Engineer: The target is an FHA domain-containing protein from Chitinophaga, possibly a single domain of it: MEKIATPIGIRLTNKVTNRYFELKFFNAAHFGREKMGKSIFNDNSISRNHCMIKLIKDDYWVVDVGSTYGTFVEVDGEDIACTSLVQLQNGGTLKLATIPFLVEYIY

The starting nanobody, numbered sequentially along its chain, is: QVQLQESGGGLVQAGGSLRLSCVASGRLSGISFTVWFRQAPGKERKFVAAIDEEFIVYAESVKGRFTISRDNAKNTVHLQMNSLKPEDTAVYYCHSSDDDSGDEYWGKGTQVTVSS

Predicted complex (target, then binder):
């Protein structure tokens, strides 16, 4: 086995504070204030259960699960609301409410 | 080819119940993740509930009222909707994905109308 093509988790780095959260998970996980901890946020705008991230094939996808202020993925400088499943790019930006996170796949 | 078909929608009084079904047919290996979405007229489609082998998730607005379940023998996912409110009025869609291929499948939707 020379190369791992399927990720085993996600690292989210707050792009303003540079604090980060990592989670290794099989298949799917909730993300939000409950799991990630308050210390990586600027305020309480992030819901306890804000979004779900799901592995499909080799990529992560995100959907908002009823957060107060929404979940967004930035594509080409524009925010795409995650009202359906939206693909997370490795190296891309996920916004929980207005808080931007660098997305990194863990292998 | 996998096809999804919703059923069980209809007209019901506020406080009533409906049970939606999403039946998958065709070649079904790898389908484990199923999501219910709903879309009210003039509004964006919104998440309702999801089920996976390890995981059940509800939108906050439906917690305690809706229950998602799976019958693997019949390749069917159910959404039991209790204590219905007029705000639950929408077309309900099921969506599934194949974890191995990445293929996505959508049903055509079933109308739920809750009268006050």
């Amino acid at each position: 086995m020379e190369k791992i093509a399927t990720p085993i988790g996600i690292r989210l780095t707050n792009k303003v504070t540079n604090r980060y959260f990592e989670l290794k998970f099989f298949n799917a996980a909730h993300f939000g204030r409950e799991k990630m901890g308050k210390s990586i946020f600027n305020d309480n705008s992030i819901s306890r259960n804000h979004c779900m991230i799901k592995l499909i094939k080799d990529d992560y996808w995100v959907v908002d699960v009823g957060s107060t202020y929404g979940t967004f993925v930035e594509v080409d400088g524009e925010d795409i609301a995650c009202t359906s499943l939206v693909q997370l790019q490795n190296g891309g930006t996920l916004k929980l409410a207005t808080i931007p996170f660098l997305v990194e796949y863990i292998y | 080819q996998v096809q999804l078909q919703e059923s069980g929608g209809g007209l019901v009084q506020a406080g009533g119940s409906l049970r939606l079904s999403c039946v998958a047919s065709g070649r079904l290996s790898g389908i484990s993740f199923t999501v219910w979405f709903r879309q009210a007229p003039g509004k964006e489609r919104k998440f309702v509930a999801a089920i996976d082998e390890e995981f059940i998730v509800y939108a906050e607005s439906v917690k305690g009222r809706f229950t998602i379940s799976r019958d693997n023998a019949k390749n069917t996912v159910h959404l039991q909707m209790n204590s219905l409110k007029p705000e639950d009025t929408a077309v309900y869609y099921c969506h599934s994905s194949d974890d191995d291929s990445g293929d996505e499948y959508w049903g055509k939707g079933t109308q739920v109308t809750v009268s006050s």

Analyst: All structures and binding outcomes here are computed predictions, not measurements.

Engineer: The first trial puts D52Q and E54L into the binder. What happens?

Analyst: The pair is predicted to be strongly deleterious. Binder D52 starts with a hydrogen bond to target N27 and a salt bridge to target K54, while E54 only grazes target F26 and N27. The mutant cannot be placed reliably. Losing the charge that pairs with the lysine is a plausible cause, and the starting design remains the parent sequence.

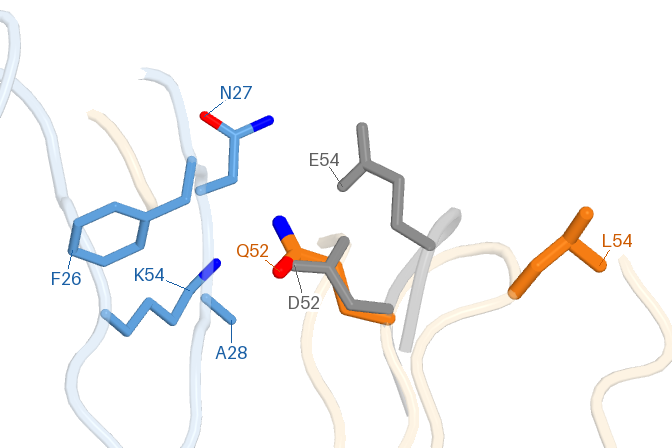
D52Q and E54L near target F26, N27, A28 and K54, with old side chains gray, new ones orange and target residues blue. Here and below, any dashes link polar atoms that lie close in one sampled model; a bond that most other predictions lack is treated as absent in the text.

Engineer: What about D100Y and E104Q in CDR3?

Analyst: The modelled interaction gets much stronger, and this becomes the parent sequence. Binder position 100 still only brushes target K57, but Q104 rests against target W61, which the glutamate hardly reached. Binder S97 also gains contact with target I56. A neutral amide may suit the tryptophan ring better than a charge does, though either mutation could be responsible.

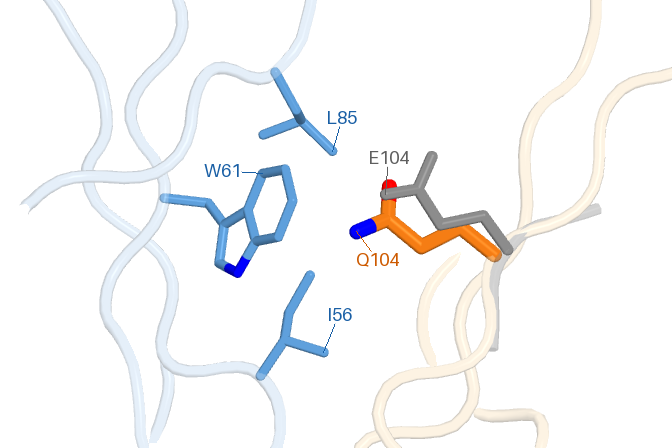
E104Q beside target I56, W61 and L85.

Engineer: How do S97Y and G102M fare in the same loop?

Analyst: They score far below the parent sequence. Binder S97 lies against target I56, and G102 skims target I56 and K57. With both enlarged, no dependable complex emerges, so crowding or lost loop flexibility is only a guess.

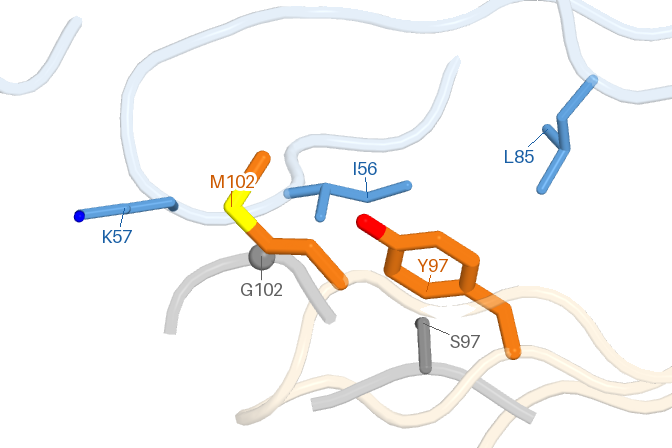
S97Y and G102M near target I56, K57 and L85.

Engineer: And F33Y in CDR1, with S101R in CDR3?

Analyst: The modelled interface deteriorates sharply. Binder F33 sits against target M52 and K54, whereas tyrosine trades M52 for target I56, and binder A50 picks up the methionine. Position 101 stays at the fringe of target K57. The added hydroxyl may be unwelcome in this largely nonpolar patch, but the arginine could also contribute.

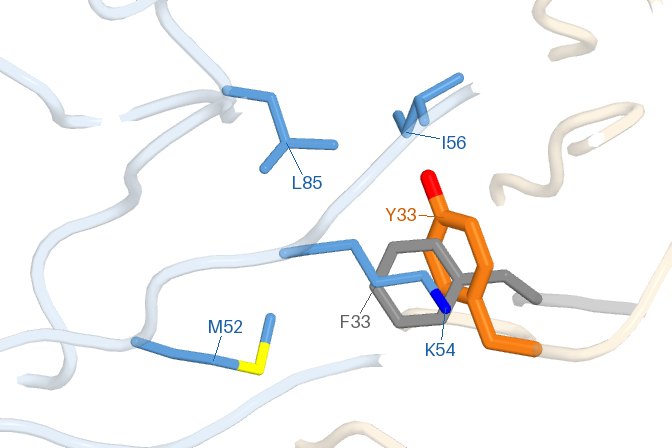
F33Y among target M52, K54, I56 and L85.

Engineer: What do A50Q and F55Y do in CDR2?

Analyst: They come out far behind in the prediction. In the parent sequence, A50 lightly touches target M52, and F55 covers target A28 and M52. The mutant has no trustworthy placement. Both mutations add bulk and polarity near the methionine, which may suit it poorly.

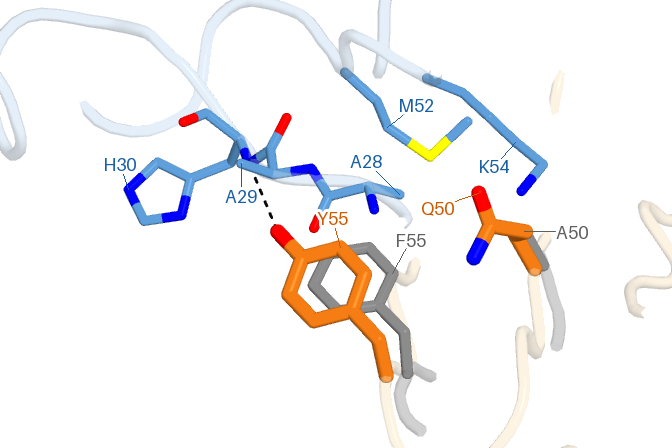
F55Y and A50Q near target A28, A29, H30, M52 and K54.

Engineer: Suppose F33Y is paired with Y100N.

Analyst: That is predicted to be highly deleterious. Binder Y33 keeps target K54 but loses target M52, which binder A50 again picks up. N100, like the tyrosine, just grazes target K57. Two poor results cast suspicion on F33Y, although neither tests it alone.

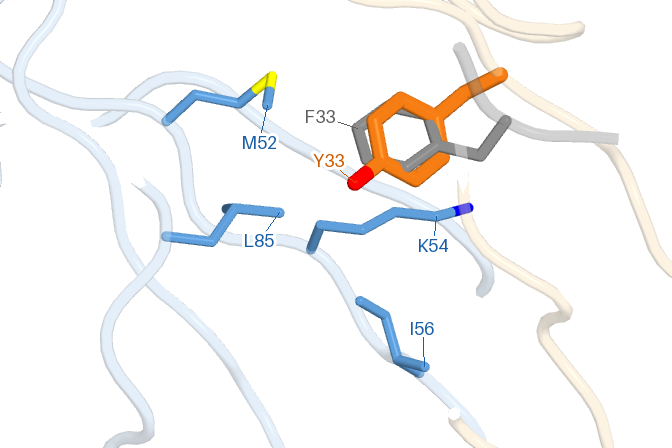
F33Y with target M52, K54, I56 and L85.

Engineer: What comes of S32T in CDR1 and F55L in CDR2?

Analyst: This design scores above the parent sequence and replaces it. Binder L55 contacts target A28 and A29, where phenylalanine contacted A28 and M52. New packing also appears between binder F33 and target L85, binder A50 and target M52, and binder D52 and target K54. The smaller hydrophobic side chain may let its neighbours settle closer. Position 32 makes no lasting contact either way, but an indirect effect is possible.

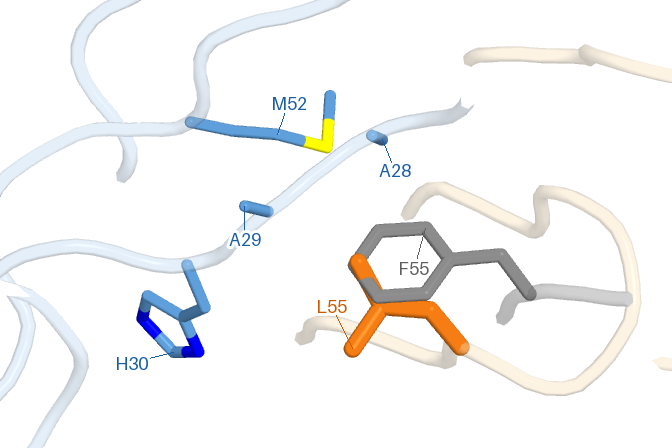
F55L beside target A28, A29, H30 and M52.

Engineer: How about A50D with D52Y?

Analyst: The modelled interaction becomes far weaker, with no reliable arrangement of the two chains. The pair puts a charge where binder A50 meets the nonpolar target M52, and removes the aspartate that touches target A28 and forms a salt bridge with target K54. Either could account for the loss.

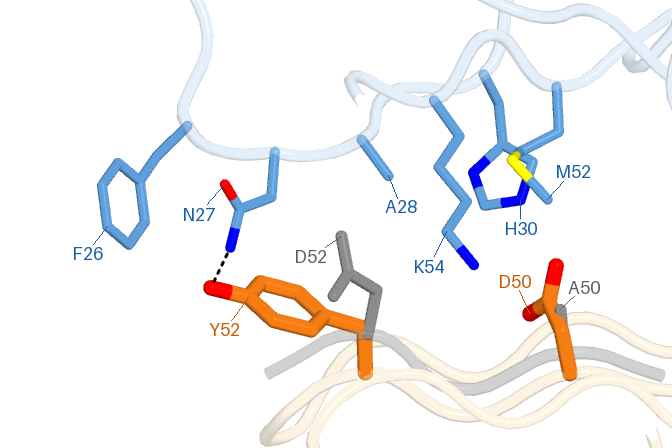
D52Y and A50D near target N27, A28, M52 and K54.

Engineer: Back in CDR3, what is the result of S97R and Y100F?

Analyst: They fall well behind in the prediction. Binder R97 keeps the serine's contact with target I56 and also reaches target W61, while F100 remains marginal to target K57. Binder D52 gains a hydrogen bond to target N27, but binder Q104 loses W61 and binder H95 loses target L85. The long arginine may displace useful neighbours.

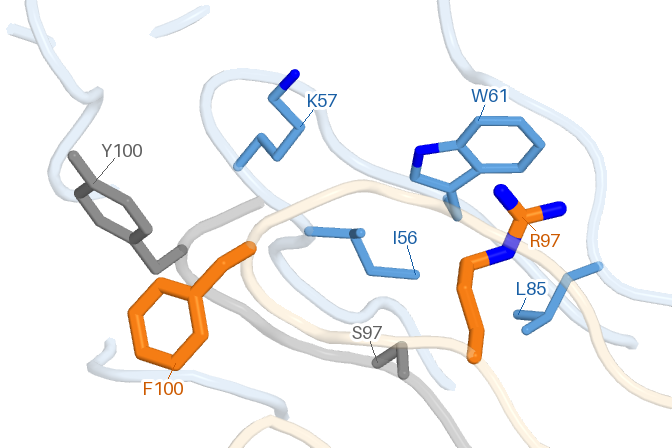
S97R and Y100F near target I56, K57, W61 and L85.

Engineer: And L28T with F33L, both in CDR1?

Analyst: The modelled interface improves, so both carry forward into the parent sequence. Binder L33 retains target M52 and K54 while giving up target L85, and binder T32 now hydrogen bonds to K54. Binder position 28 has no persistent contact before or after. Leucine may leave room for that hydrogen bond, though the two mutations are not separated.

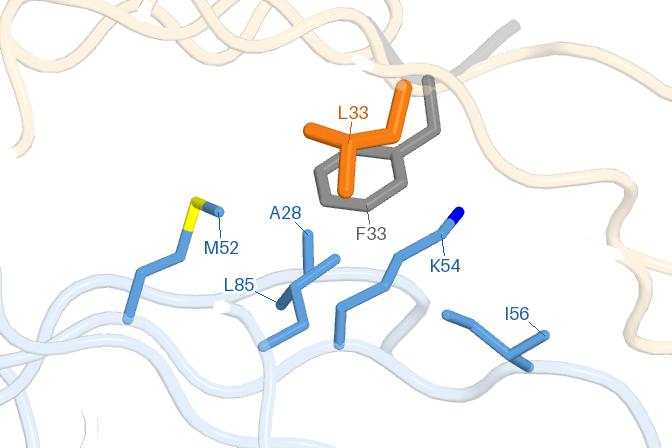
F33L among target A28, M52, K54, I56 and L85.

Engineer: What if L33F is combined with G102L?

Analyst: That scores far below the parent sequence. Binder F33 regains target L85, and binder F37 adds target T83. L102 meets target W61, where glycine only skimmed target I56 and K57. However, the hydrogen bond from binder T32 to target K54 disappears. The extra packing may not repay the loss of that bond or of glycine's flexibility.

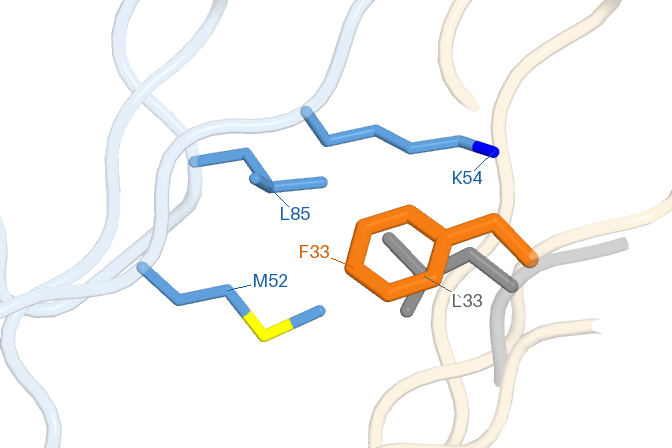
L33F beside target M52, K54 and L85.

Engineer: How does the binder respond to I31E in CDR1 and Q104D in CDR3?

Analyst: The predicted effect is severely deleterious, and the mutant's position on the target is uncertain. Binder I31 has no stable target contact, while Q104 lies against target W61. A shorter, charged aspartate may serve that ring poorly. The contacts do not explain any effect of I31E.

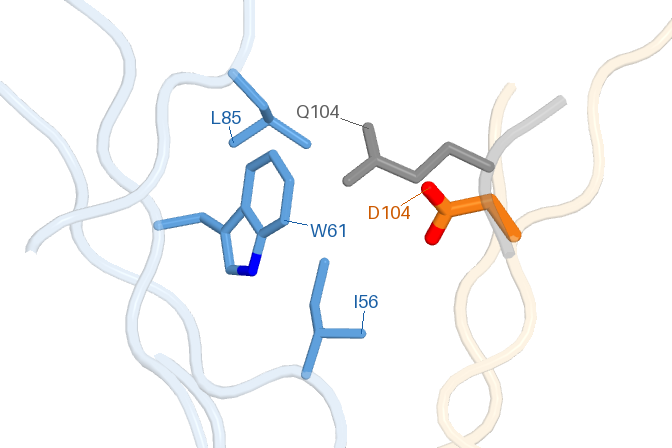
Q104D near target I56, W61 and L85.

Engineer: What about D52N with D98G in CDR3?

Analyst: The modelled interaction weakens greatly, leaving no convincing docked structure. Binder D98 only brushes target I56, but D52 contacts target A28 and pairs with target K54. Asparagine has nearly the same shape without the charge, which points to the salt bridge, although glycine could also loosen CDR3.

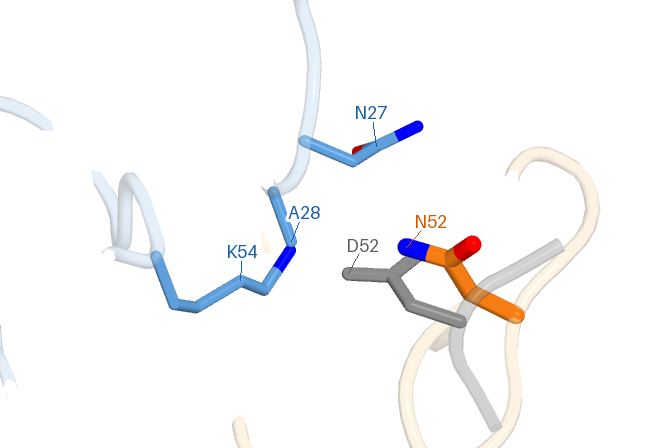
D52N near target N27, A28 and K54.

Engineer: And D52A with D98F, at those same positions?

Analyst: This pair comes out far behind in the prediction. Binder A52 has no salt bridge to target K54 and scarcely reaches target A28, and binder V57 loses target H30. F98 touches target I56 as lightly as the aspartate did. Every replacement of D52 has fared badly, which suggests its charge matters, though each came with a second mutation.

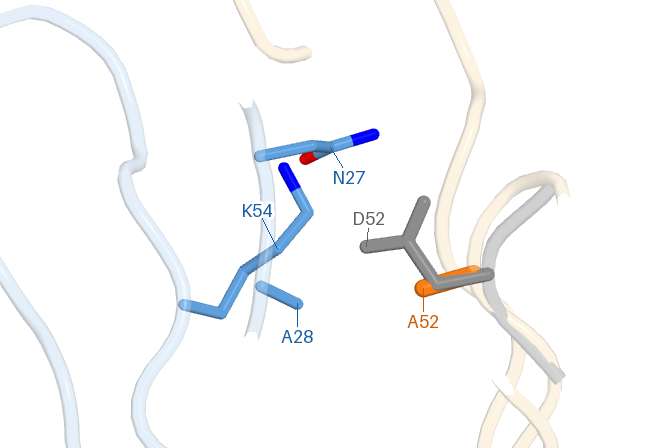
D52A with target N27, A28 and K54.

Engineer: What do Y100N and S101Y give?

Analyst: They score below the parent sequence. Both binder positions graze target K57 before and after, so the contacts offer no explanation.

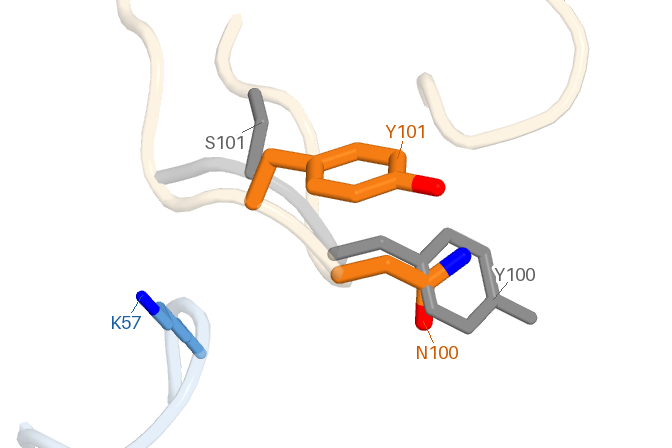
Y100N and S101Y beside target K57.

Engineer: Suppose L33F comes with G102N.

Analyst: The modelled interface deteriorates markedly. Binder F33 adds target L85, and N102 brushes only target I56. Target K54 loses its hydrogen bond with binder T32 and its packing with binder D52, while binder W106 loses target S84. Both trials restoring phenylalanine break the T32 bond, but both also replace G102, so the cause stays open.

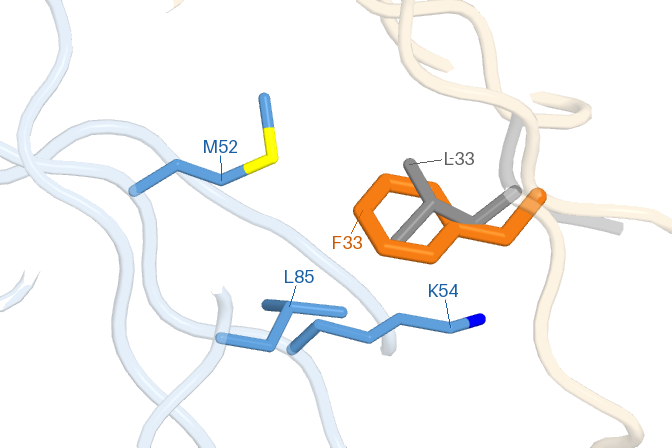
L33F near target M52, K54 and L85.

Engineer: How do V57L and Y58R do in CDR2?

Analyst: They are predicted to be deleterious. Binder L57 keeps target H30 but exchanges target V65 for M52, and R58 loses the tyrosine's faint contact with V65. Binder L33 and F37 gain target L85 and T83 respectively, and D52 hydrogen bonds to target N27. Against that, binder F47, A50 and D52 lose their respective packing with target V63, M52 and A28. The longer leucine may shift the fit across this face.

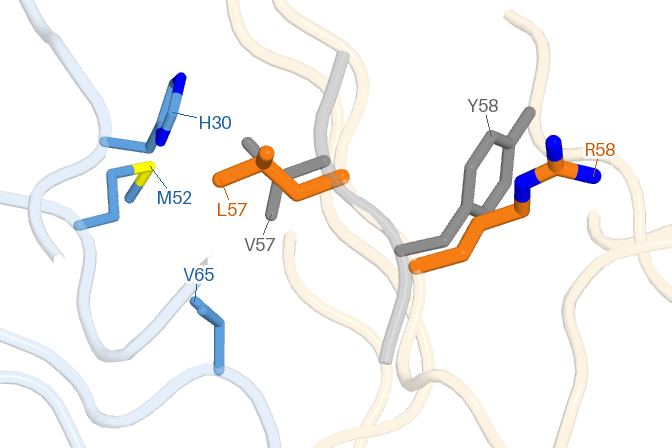
V57L and Y58R near target H30, M52 and V65.

Engineer: Which design is best overall?

Analyst: The one carrying L28T, S32T, F33L, F55L, D100Y and E104Q. It comes out far ahead of the start in the prediction, and its interface is modelled with confidence: QVQLQESGGGLVQAGGSLRLSCVASGRTSGITLTVWFRQAPGKERKFVAAIDEELIVYAESVKGRFTISRDNAKNTVHLQMNSLKPEDTAVYYCHSSDDYSGDQYWGKGTQVTVSS

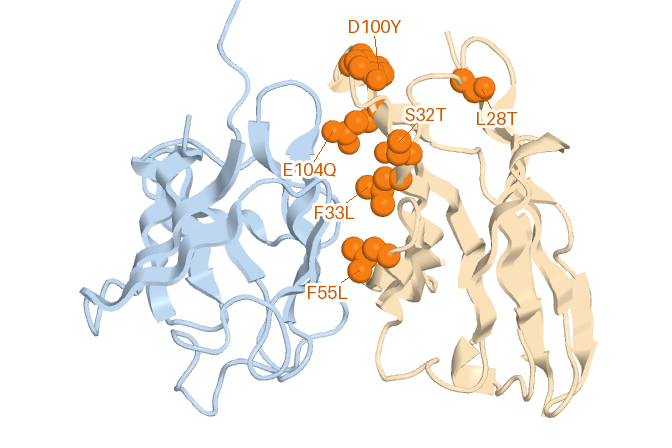
The final complex, with the target pale blue, the binder pale orange and side chains that differ from the start as orange spheres.

Engineer: So what does this target want from a binder?

Analyst: The predictions favor surrounding target K54, with salt bridges from binder D52 and D99 and a hydrogen bond from T32. D99 also makes a backbone hydrogen bond with target K57. Nearby, they favor modest nonpolar side chains: binder L33 and A50 on target M52, L55 on target A28 and A29, and V57 on target H30 and V65.

In CDR3, they favor a small S97 against target I56 and a neutral Q104 against target W61, with Y100 and G102 retained. Binder H95 covers target L85, and the framework aromatics F37, F47 and W106 cover target V63, V65 and S84, though those positions and D99 are never varied.

Because the mutations come in pairs, single-position preferences remain inferences. The predictions argue against removing the charge at binder position 52, placing tyrosine at 33 or a larger polar residue at 50, enlarging 97 or 102, and having an acidic side chain at 104.